# Substitutions in a minibinder against a bacterial DUF3768 domain-containing protein

Target, bacterial DUF3768 domain-containing protein: MHDENATQMAALNGQARRSFDGCRVVITQGIQALGEASISSVLSAVRQFDAFTCDNDPFGEQDFGQITHDGHSIFWKFDYYDLDFTMHSPDPSDPSVTARILTVMLAEEY

Starting minibinder: RISVRVYQLSDDNYLVFVDVDGRRGVVDLSEGERASIRLPFDPPPPDFSADATIDADGTVTFTFRVDGRTTTYTARRVR

Modelled complex:
Amino acid sequence: MHDENATQMAALNGQARRSFDGCRVVITQGIQALGEASISSVLSAVRQFDAFTCDNDPFGEQDFGQITHDGHSIFWKFDYYDLDFTMHSPDPSDPSVTARILTVMLAEEY
Amino acid sequence: RISVRVYQLSDDNYLVFVDVDGRRGVVDLSEGERASIRLPFDPPPPDFSADATIDADGTVTFTFRVDGRTTTYTARRVR
């Protein structure tokens, strides 16, 4: 169960992160303040992120990462809600019942 | 004076960039949502607001309110 569920989550999260399809991308105030060119570069870096390790992704779900851009430490993170956004998804590995949110933020906003 | 640029991130998710006389803001927005856009006025006027909505056909409506005046600007996605 652990390996198959984590593999499914990593596949769903990776597809959504690379394409921005299958999730809602949210940028925080700190990211908004960077300006158009920086925001574009940051989102491109999020789409291309592949630096997962046992230390930063211990469950293999590929749901969090850190990027450095122009001296800023930036986090991206998935969260999973039910389709009505009232509570955590009943099954994050099932897209038919999950609203997947990809938030991009400054590390100090986390 | 006011410019609005709309970039599509996915089928229903967008970034909306605005420039009001050189004061720039951006927000992420999905179909059916209303989002406030922070603009760097200093000091901000008392009745100031700036927000955007996007409808099902991808048309963004930017509404800018100051001193009881309302300006509405519409834009379609660039990419």
């Amino acid at each position: 169960m652990h390996d198959e569920n984590a593999t499914q989550m990593a596949a769903l999260n990776g597809q959504a992160r690379r394409s921005f399809d299958g999730c809602r991308v949210v940028i925080t105030q700190g990211i908004q303040a960077l300006g158009e060119a920086s925001i574009s570069s940051v989102l491109s870096a999020v789409r291309q992120f592949d630096a997962f390790t046992c230390d930063n992704d211990p469950f293999g779900e590929q749901d969090f990462g850190q990027i450095t851009h122009d001296g800023h430490s930036i986090f991206w993170k998935f969260d999973y809600y039910d389709l009505d956004f009232t509570m955590h998804s009943p099954d994050p590995s099932d897209p038919s019942v999950t609203a997947r949110i990809l938030t991009v933020m400054l590390a100090e906003e986390y | 004076r006011i410019s609005v640029r709309v970039y599509q991130l996915s089928d229903d998710n967008y970034l909306v960039f605005v420039d009001v006389d050189g004061r720039r803001g951006v927000v992420d927005l999905s179909e059916g949502e209303r989002a406030s856009i922070r603009l760097p006025f200093d000091p901000p006027p008392p009745d100031f607001s700036a927000d955007a909505t996007i409808d099902a056909d991808g048309t963004v409506t930017f509404t800018f309110r100051v001193d009881g005046r309302t300006t509405t600007y519409t834009a379609r996605r660039v990419r």

Every structure and binding outcome described here is computed, not measured.

## N13E+E33M

Annotation for the binder: N13E+E33M is predicted to make it bind far worse than the reference, which for now is the starting design. In the reference, binder N13 hydrogen-bonds to the backbone of target V25, and binder E33 forms a salt bridge with target R24. The mutant cannot be placed reliably. Glutamate lacks asparagine's hydrogen-bond donor and methionine has no charge, so either loss could be responsible.

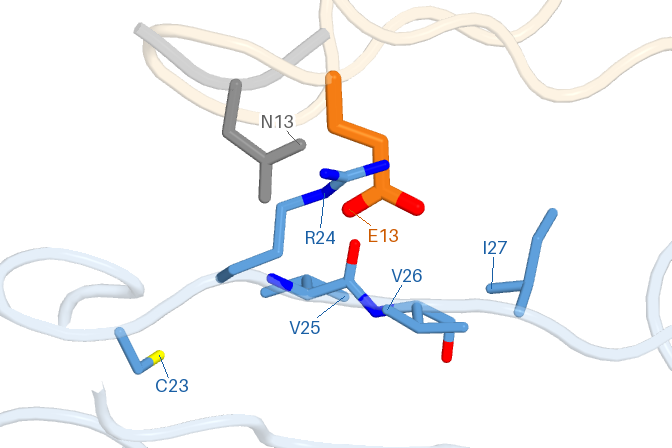
N13E overlaid on the reference pose near target C23 to I27, with the old side chain gray, the new one orange and target residues blue. Only one of the repeated predictions is pictured each time, with dashes for its possible hydrogen bonds; the text follows the consensus of the predictions, so the two can differ.

## V4L+S30T

V4L+S30T on the target: probably a wash. Binder position 4 makes no lasting contact as either residue. Strand residue S30 hydrogen-bonds to target R24 and rests against it, while T30 keeps only the packing. That hydrogen bond appears dispensable here, and the reference stays.

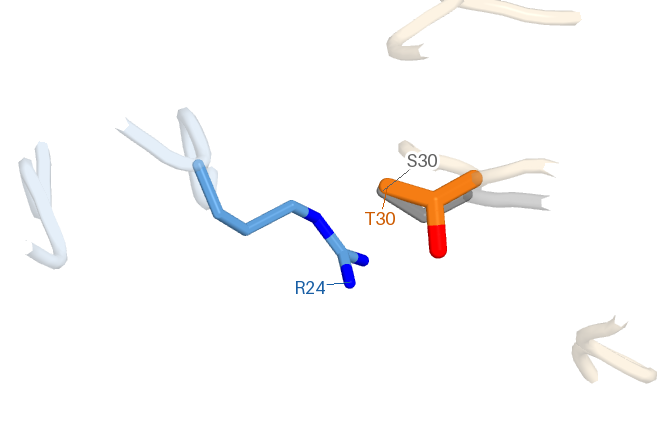
S30T beside target R24.

## N13R+A56D

N13R+A56D is evaluated for binding, and the predicted call is strongly unfavorable. No dependable binding mode emerges. Binder A56 lies in a loop without steady target contact, so suspicion falls on N13R. Arginine is probably too long to reproduce the hydrogen bond to the target V25 backbone, and it brings positive charge near target R24.

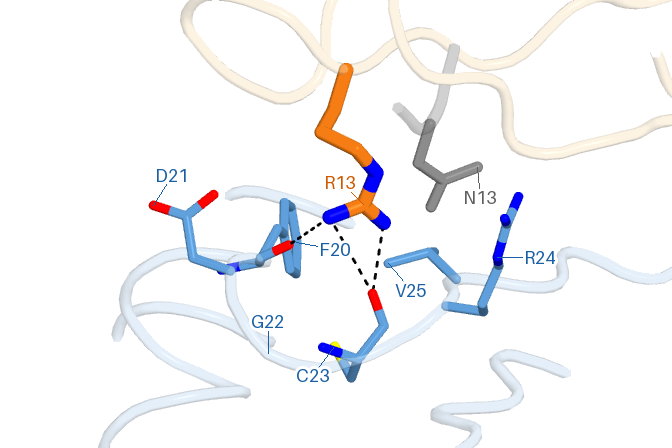
N13R overlaid on the reference pose, with target F20 to V25.

## D28V+S30T+Y73E

For the D28V+S30T+Y73E mutant, the modelled interface binds worse. Binder D28 forms a salt bridge with target R24, hydrogen-bonds to the backbone of target I27, and touches target V26 and I27. V28 offers only nonpolar contact with target V25 and I27. T30 just grazes target R24, and position 73 stays out of the interface.

Binder L9 also loses target V25, binder L15 loses target I27, and binder R38 loses its hydrogen bond to target Q29. The cost cannot be assigned to one substitution.

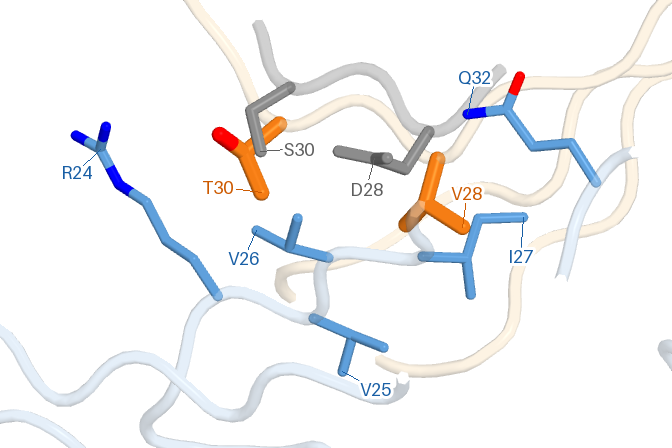
D28V and S30T with target R24 to I27 and Q32.

## V27Y+S30P

Annotation for the binder: V27Y+S30P makes it bind much worse in the prediction. Binder V27 only brushes target Q32, while S30 engages target R24. The mutant's position on the target is uncertain. Both sites share a strand, which could be distorted by the bulky tyrosine or by proline, with its restricted backbone and missing amide hydrogen.

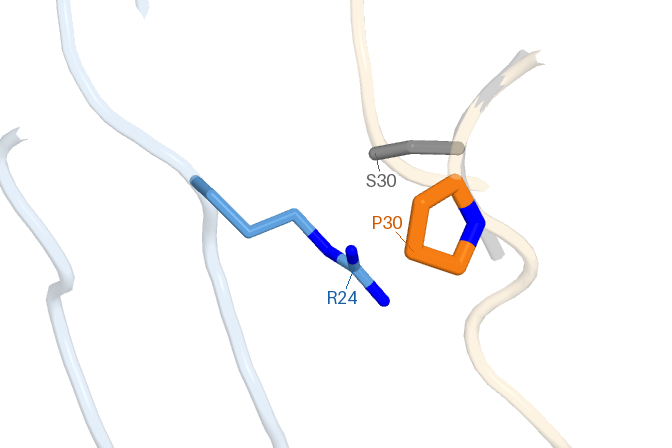
S30P overlaid on the reference pose beside target R24.

## L9D+F17H+V26I

L9D+F17H+V26I on the target: probable severe impairment, with no trustworthy complex. In the reference, binder L9 lies against target F20 and V25, binder F17 against target E36, and binder V26 against target I27 and Q32. A charged aspartate on a hydrophobic patch is the most obvious mismatch, though the other two substitutions may also upset the fit.

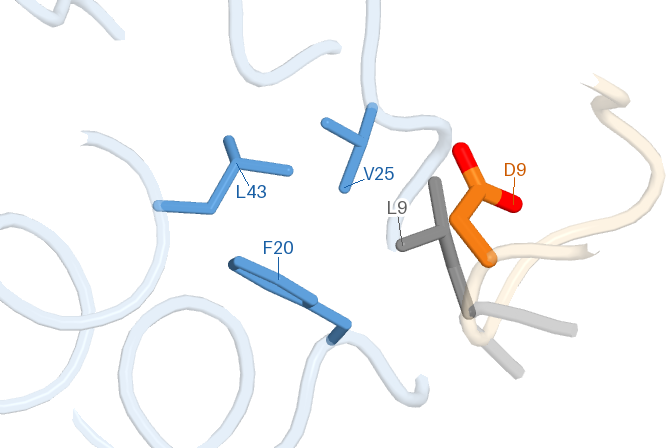
L9D overlaid on the reference pose, with target F20, V25 and L43.

## D11E+L15P

Evaluation of D11E+L15P gives a strongly unfavorable binding prediction, and the mutant finds no settled placement. Binder loop residue D11 sits near the like-charged target D21, and glutamate keeps that charge. Binder L15 contacts target I27 from within a strand. Proline there plausibly costs both the hydrophobic contact and the strand's regular hydrogen bonding.

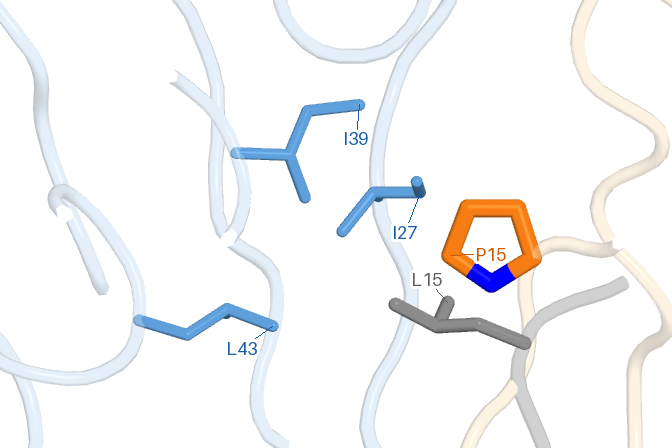
L15P overlaid on the reference pose, with target I27, I39 and L43.

## E33S+R38E

For the E33S+R38E mutant, the interface is expected to bind far worse. These binder loop residues supply a salt bridge to target R24 and a hydrogen bond to target Q29, respectively. Serine removes the first charge and glutamate reverses the second. The resulting complex is too uncertain to read, which suggests that at least one of these polar contacts matters.

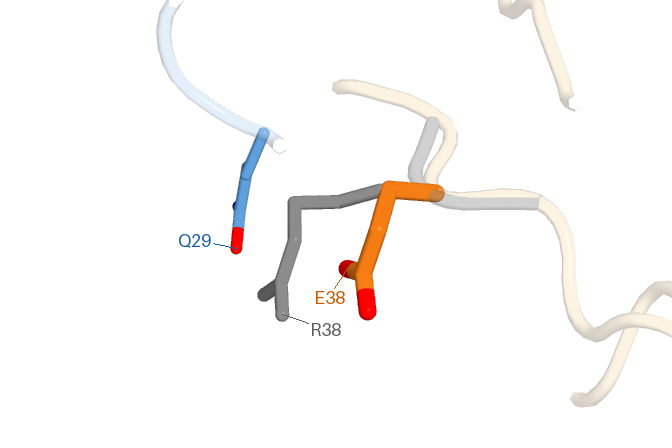
R38E with target Q29.

## F17N+V27N

Annotation for the binder: F17N+V27N is predicted to weaken binding greatly. Binder F17 leans on E36 in a target helix, and binder V27 lightly meets target Q32. No credible arrangement is found for the mutant. Asparagine offers little nonpolar surface and favors strands less than either original residue, so both the contact surface and the binder's sheet may suffer.

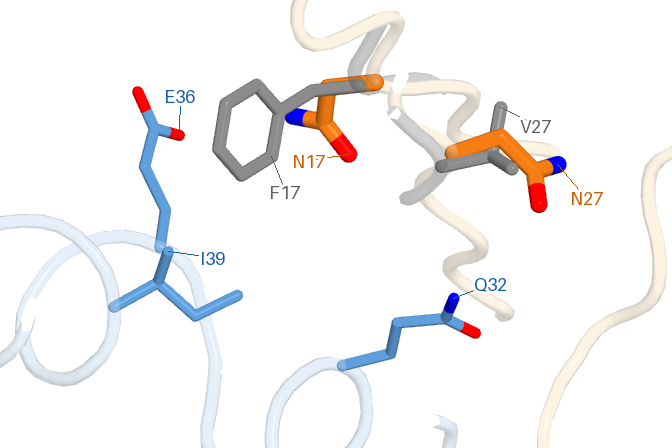
F17N and V27N overlaid on the reference pose, with target Q32, E36 and I39.

## S10F+D28L

S10F+D28L on the target: probable impairment. Binder S10 hydrogen-bonds to the backbone of target F20 and touches D21, whereas F10 lies against target S19, F20 and R47. L28 gives up the aspartate's bonds to target R24 and I27 for contact with target F20 and V25.

The binder shifts. Its L9 leaves target V25 for S40 and L43, its L15 reaches target I39, and its D11 moves away from target D21. Binder N13 loses its hydrogen bond to the target V25 backbone. The new packing apparently does not make up for what the shift costs.

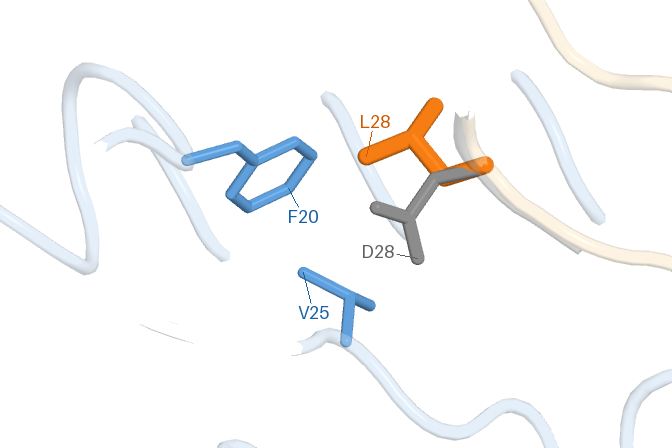
D28L with target F20 and V25, the old binder overlaid on the new pose.

## Y7F+F17N+R38F

When Y7F+F17N+R38F is evaluated, the computed call is strongly unfavorable. Binder Y7 hydrogen-bonds to target E36, and both Y7 and F17 rest against that residue. The mutant loses the tyrosine hydroxyl, the ring at 17 and the arginine that bonds to target Q29. Its placement is unreliable, perhaps because its hold on that target helix weakens at several points together.

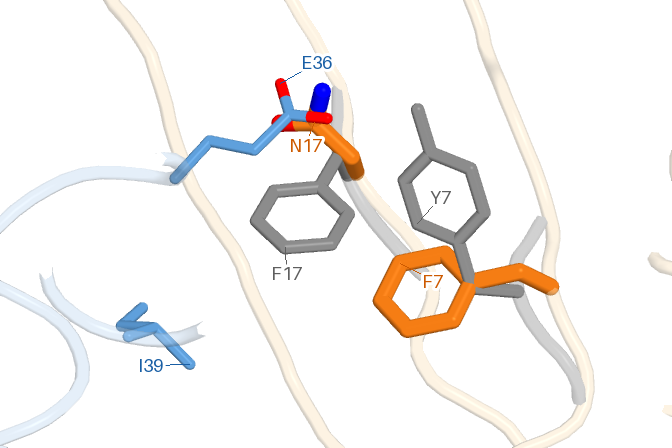
Y7F and F17N overlaid on the reference pose, with target E36 and I39.

## D28V+E31R+R77P

For the D28V+E31R+R77P mutant, the interface is predicted to bind better, and it becomes the reference. V28 again trades the aspartate's polar bonds for contact with target V25 and I27, a nonpolar surface that suits valine. Binder loop positions 31 and 77 have no persistent contacts before or after.

Binder L9 moves from target V25 to L43, and its backbone bonds to target R47. The backbone of binder D11 bonds to target D21. Binder L15 loses target I27, and binder S30 loses its hydrogen bond to target R24. The new loop contacts may contribute, but D28V also appears in an earlier mutant that fares worse, so it cannot take the credit alone.

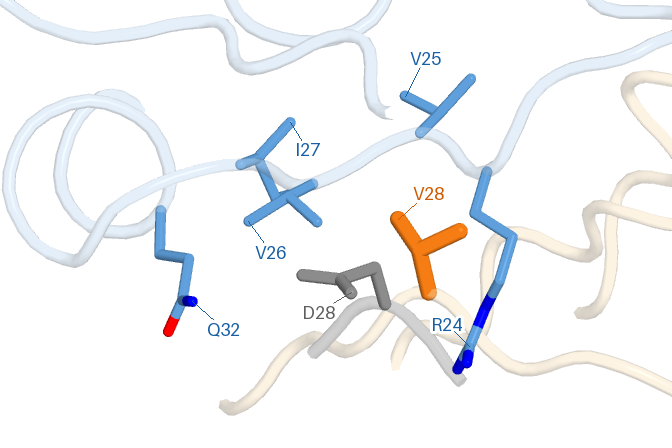
D28V with target R24 to I27 and Q32.

## N13S+R38M

Annotation for the binder: N13S+R38M is expected to make it bind far worse. In the new reference, binder N13 hydrogen-bonds to the backbone at target F20, C23 and V25 and touches R24 and V25, while binder R38 rests against target Q29. The mutant yields no convincing complex. Serine is probably too short to maintain that network, although R38M may share the blame.

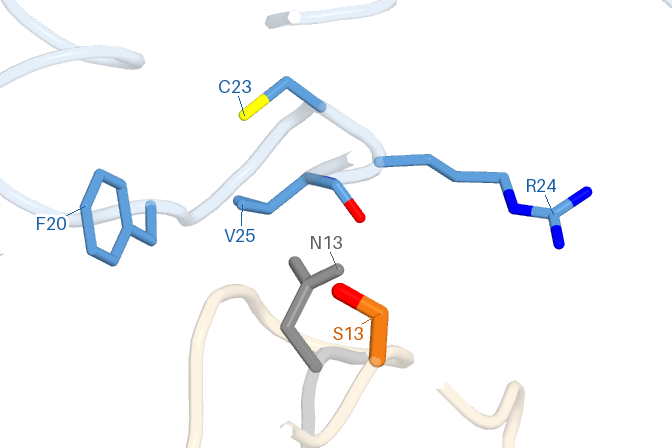
N13S overlaid on the reference pose, with target F20, C23, R24 and V25.

## R5K+F17L+S30P

R5K+F17L+S30P on the target: probable large impairment. K5 preserves the salt bridge that binder R5 makes with target E36. L17, however, loses the phenylalanine's contacts with target E36 and I39, and P30 loses the serine's faint contact with target R24. Binder D12 approaches the like-charged target D21, while binder S10 stops packing against it. The missing ring and the strand proline are the likelier causes.

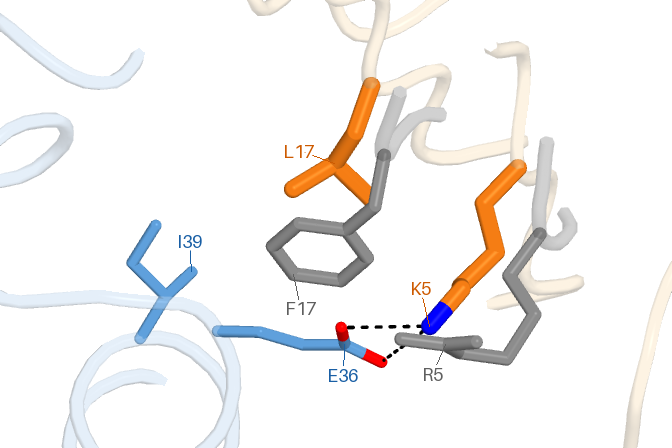
F17L and R5K with target E36 and I39.

## L9F+F17Y+R38I

L9F+F17Y+R38I is evaluated next, and its predicted effect on binding is strongly unfavorable. Binder L9 fits against target F20 and L43, binder F17 against target E36 and I39, and binder R38 against target Q29. The mutant has no well-defined binding mode. The larger side chains at 9 and 17 may crowd their sites, or isoleucine may fail to reach target Q29.

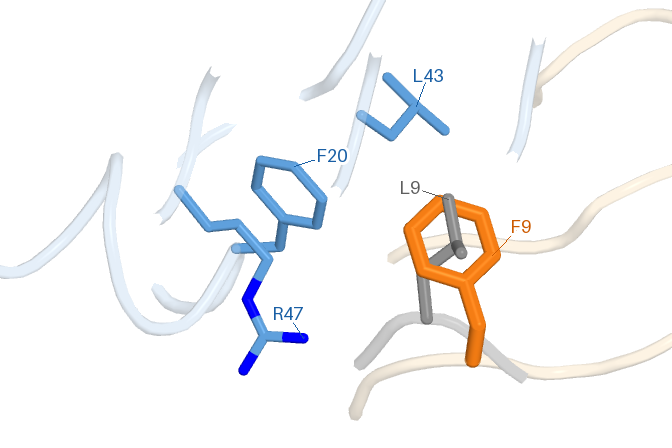
L9F with target F20, L43 and R47.

## L9D+N13Q+L15M

For the L9D+N13Q+L15M mutant, the computed interface binds far worse and cannot be located with confidence. Aspartate puts charge where binder L9 meets target F20 and L43. Glutamine keeps the amide of N13 but extends it by one carbon, possibly out of register with the target backbone. Methionine at 15, where leucine contacts target I39, looks the mildest change, though it is not tested separately.

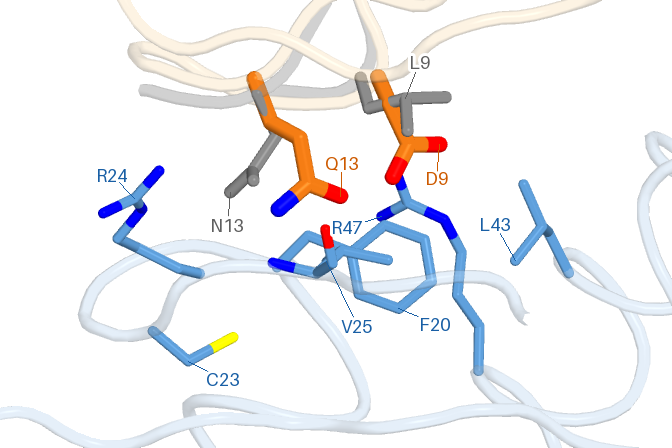
N13Q and L9D overlaid on the reference pose, with target F20, C23 to V25, L43 and R47.

## S30T+V66A

Annotation for the binder: S30T+V66A is predicted to make it bind better, and both substitutions enter the reference. T30 settles against target R24, which S30 only skims. Position 66 has no steady contact either way. Binder S10 now hydrogen-bonds to target D21 instead of packing against it, and the backbone of binder D12 also bonds to D21 despite their like charges. Binder F17 loses target I39.

Threonine's extra methyl group and strand preference may help. However, earlier mutants carrying S30T show no gain, so the benefit may depend on V66A or on the substitutions already present.

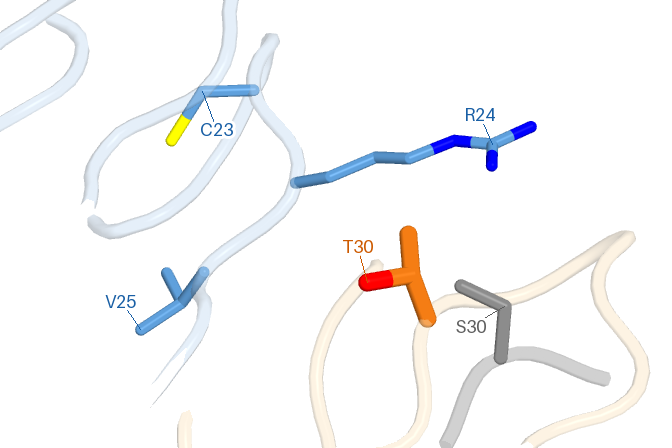
S30T with target C23, R24 and V25.

## L9E+E33D+V78E

L9E+E33D+V78E on the target: probable heavy impairment, with the binder's placement unresolved. Like aspartate, glutamate at 9 brings charge to the hydrophobic target F20 and L43. D33 keeps the charge of E33 but may be too short for the salt bridge to target R24. Binder V78 has no regular contact to lose.

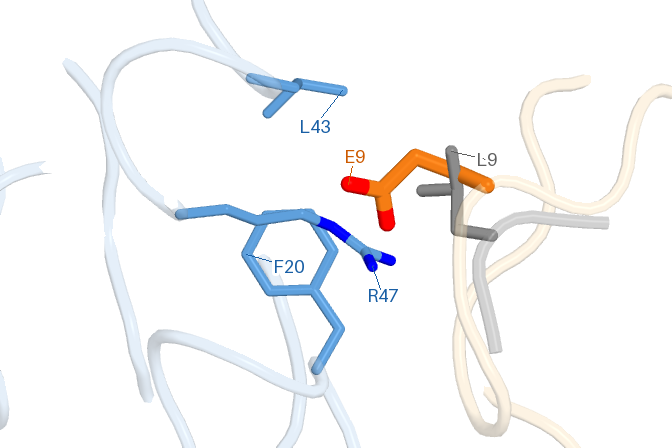
L9E overlaid on the reference pose, with target F20, L43 and R47.

## V4L+F48E+Y73E

V4L+F48E+Y73E is evaluated for binding, and the predicted call is neutral. None of these binder positions holds a contact with the target before or after, which probably explains why even two aromatic-to-charged substitutions make little difference. The reference is retained.

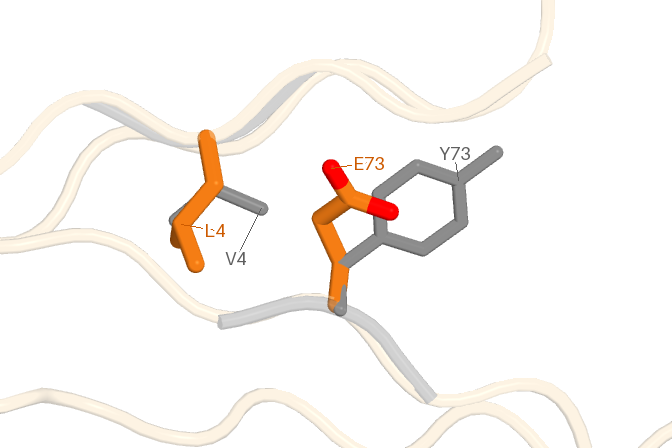
V4L and Y73E, with no target residue close enough to be drawn.

## The final design and what the predictions favor

The best design carries D28V+S30T+E31R+V66A+R77P. It is predicted to bind far better than the starting design, and its interface is modelled with confidence.

Final sequence: RISVRVYQLSDDNYLVFVDVDGRRGVVVLTRGERASIRLPFDPPPPDFSADATIDADGTVTFTFRADGRTTTYTARPVR

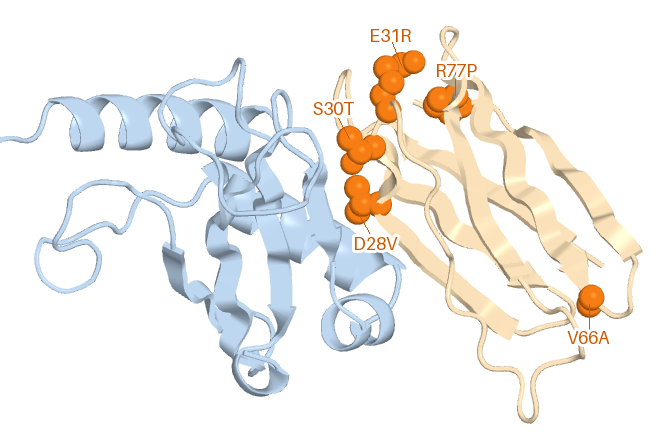
The final complex, with the target pale blue, the binder pale orange and side chains that differ from the start as orange spheres.

Since every mutant combines substitutions, preferences at single positions are inferences. The predictions favor leucine at binder position 9 against target F20 and L43, and asparagine at 13 to bond with the target backbone at F20, C23 and V25. Between them, binder S10, D11 and D12 supply side-chain and backbone hydrogen bonds to the target's F20 to G22 loop.

Along the target helix, the favored arrangement has binder R5 pairing with target E36, Y7 donating a hydrogen bond to it and F17 resting against it. Binder R38 reaches target Q29. Nonpolar binder residues L15, V26 and V28 together cover target V25, I27 and I39, while binder T30 and E33 meet target R24 through packing and a salt bridge. V28 and T30 are favored only in combination with the other retained substitutions.

The predictions argue against charge or added bulk at binder position 9 and against proline at strand positions 15 and 30. Every mutant that replaces N13, F17, E33 or R38 is predicted to bind far worse, even when the replacement is chemically similar, so these residues are best kept.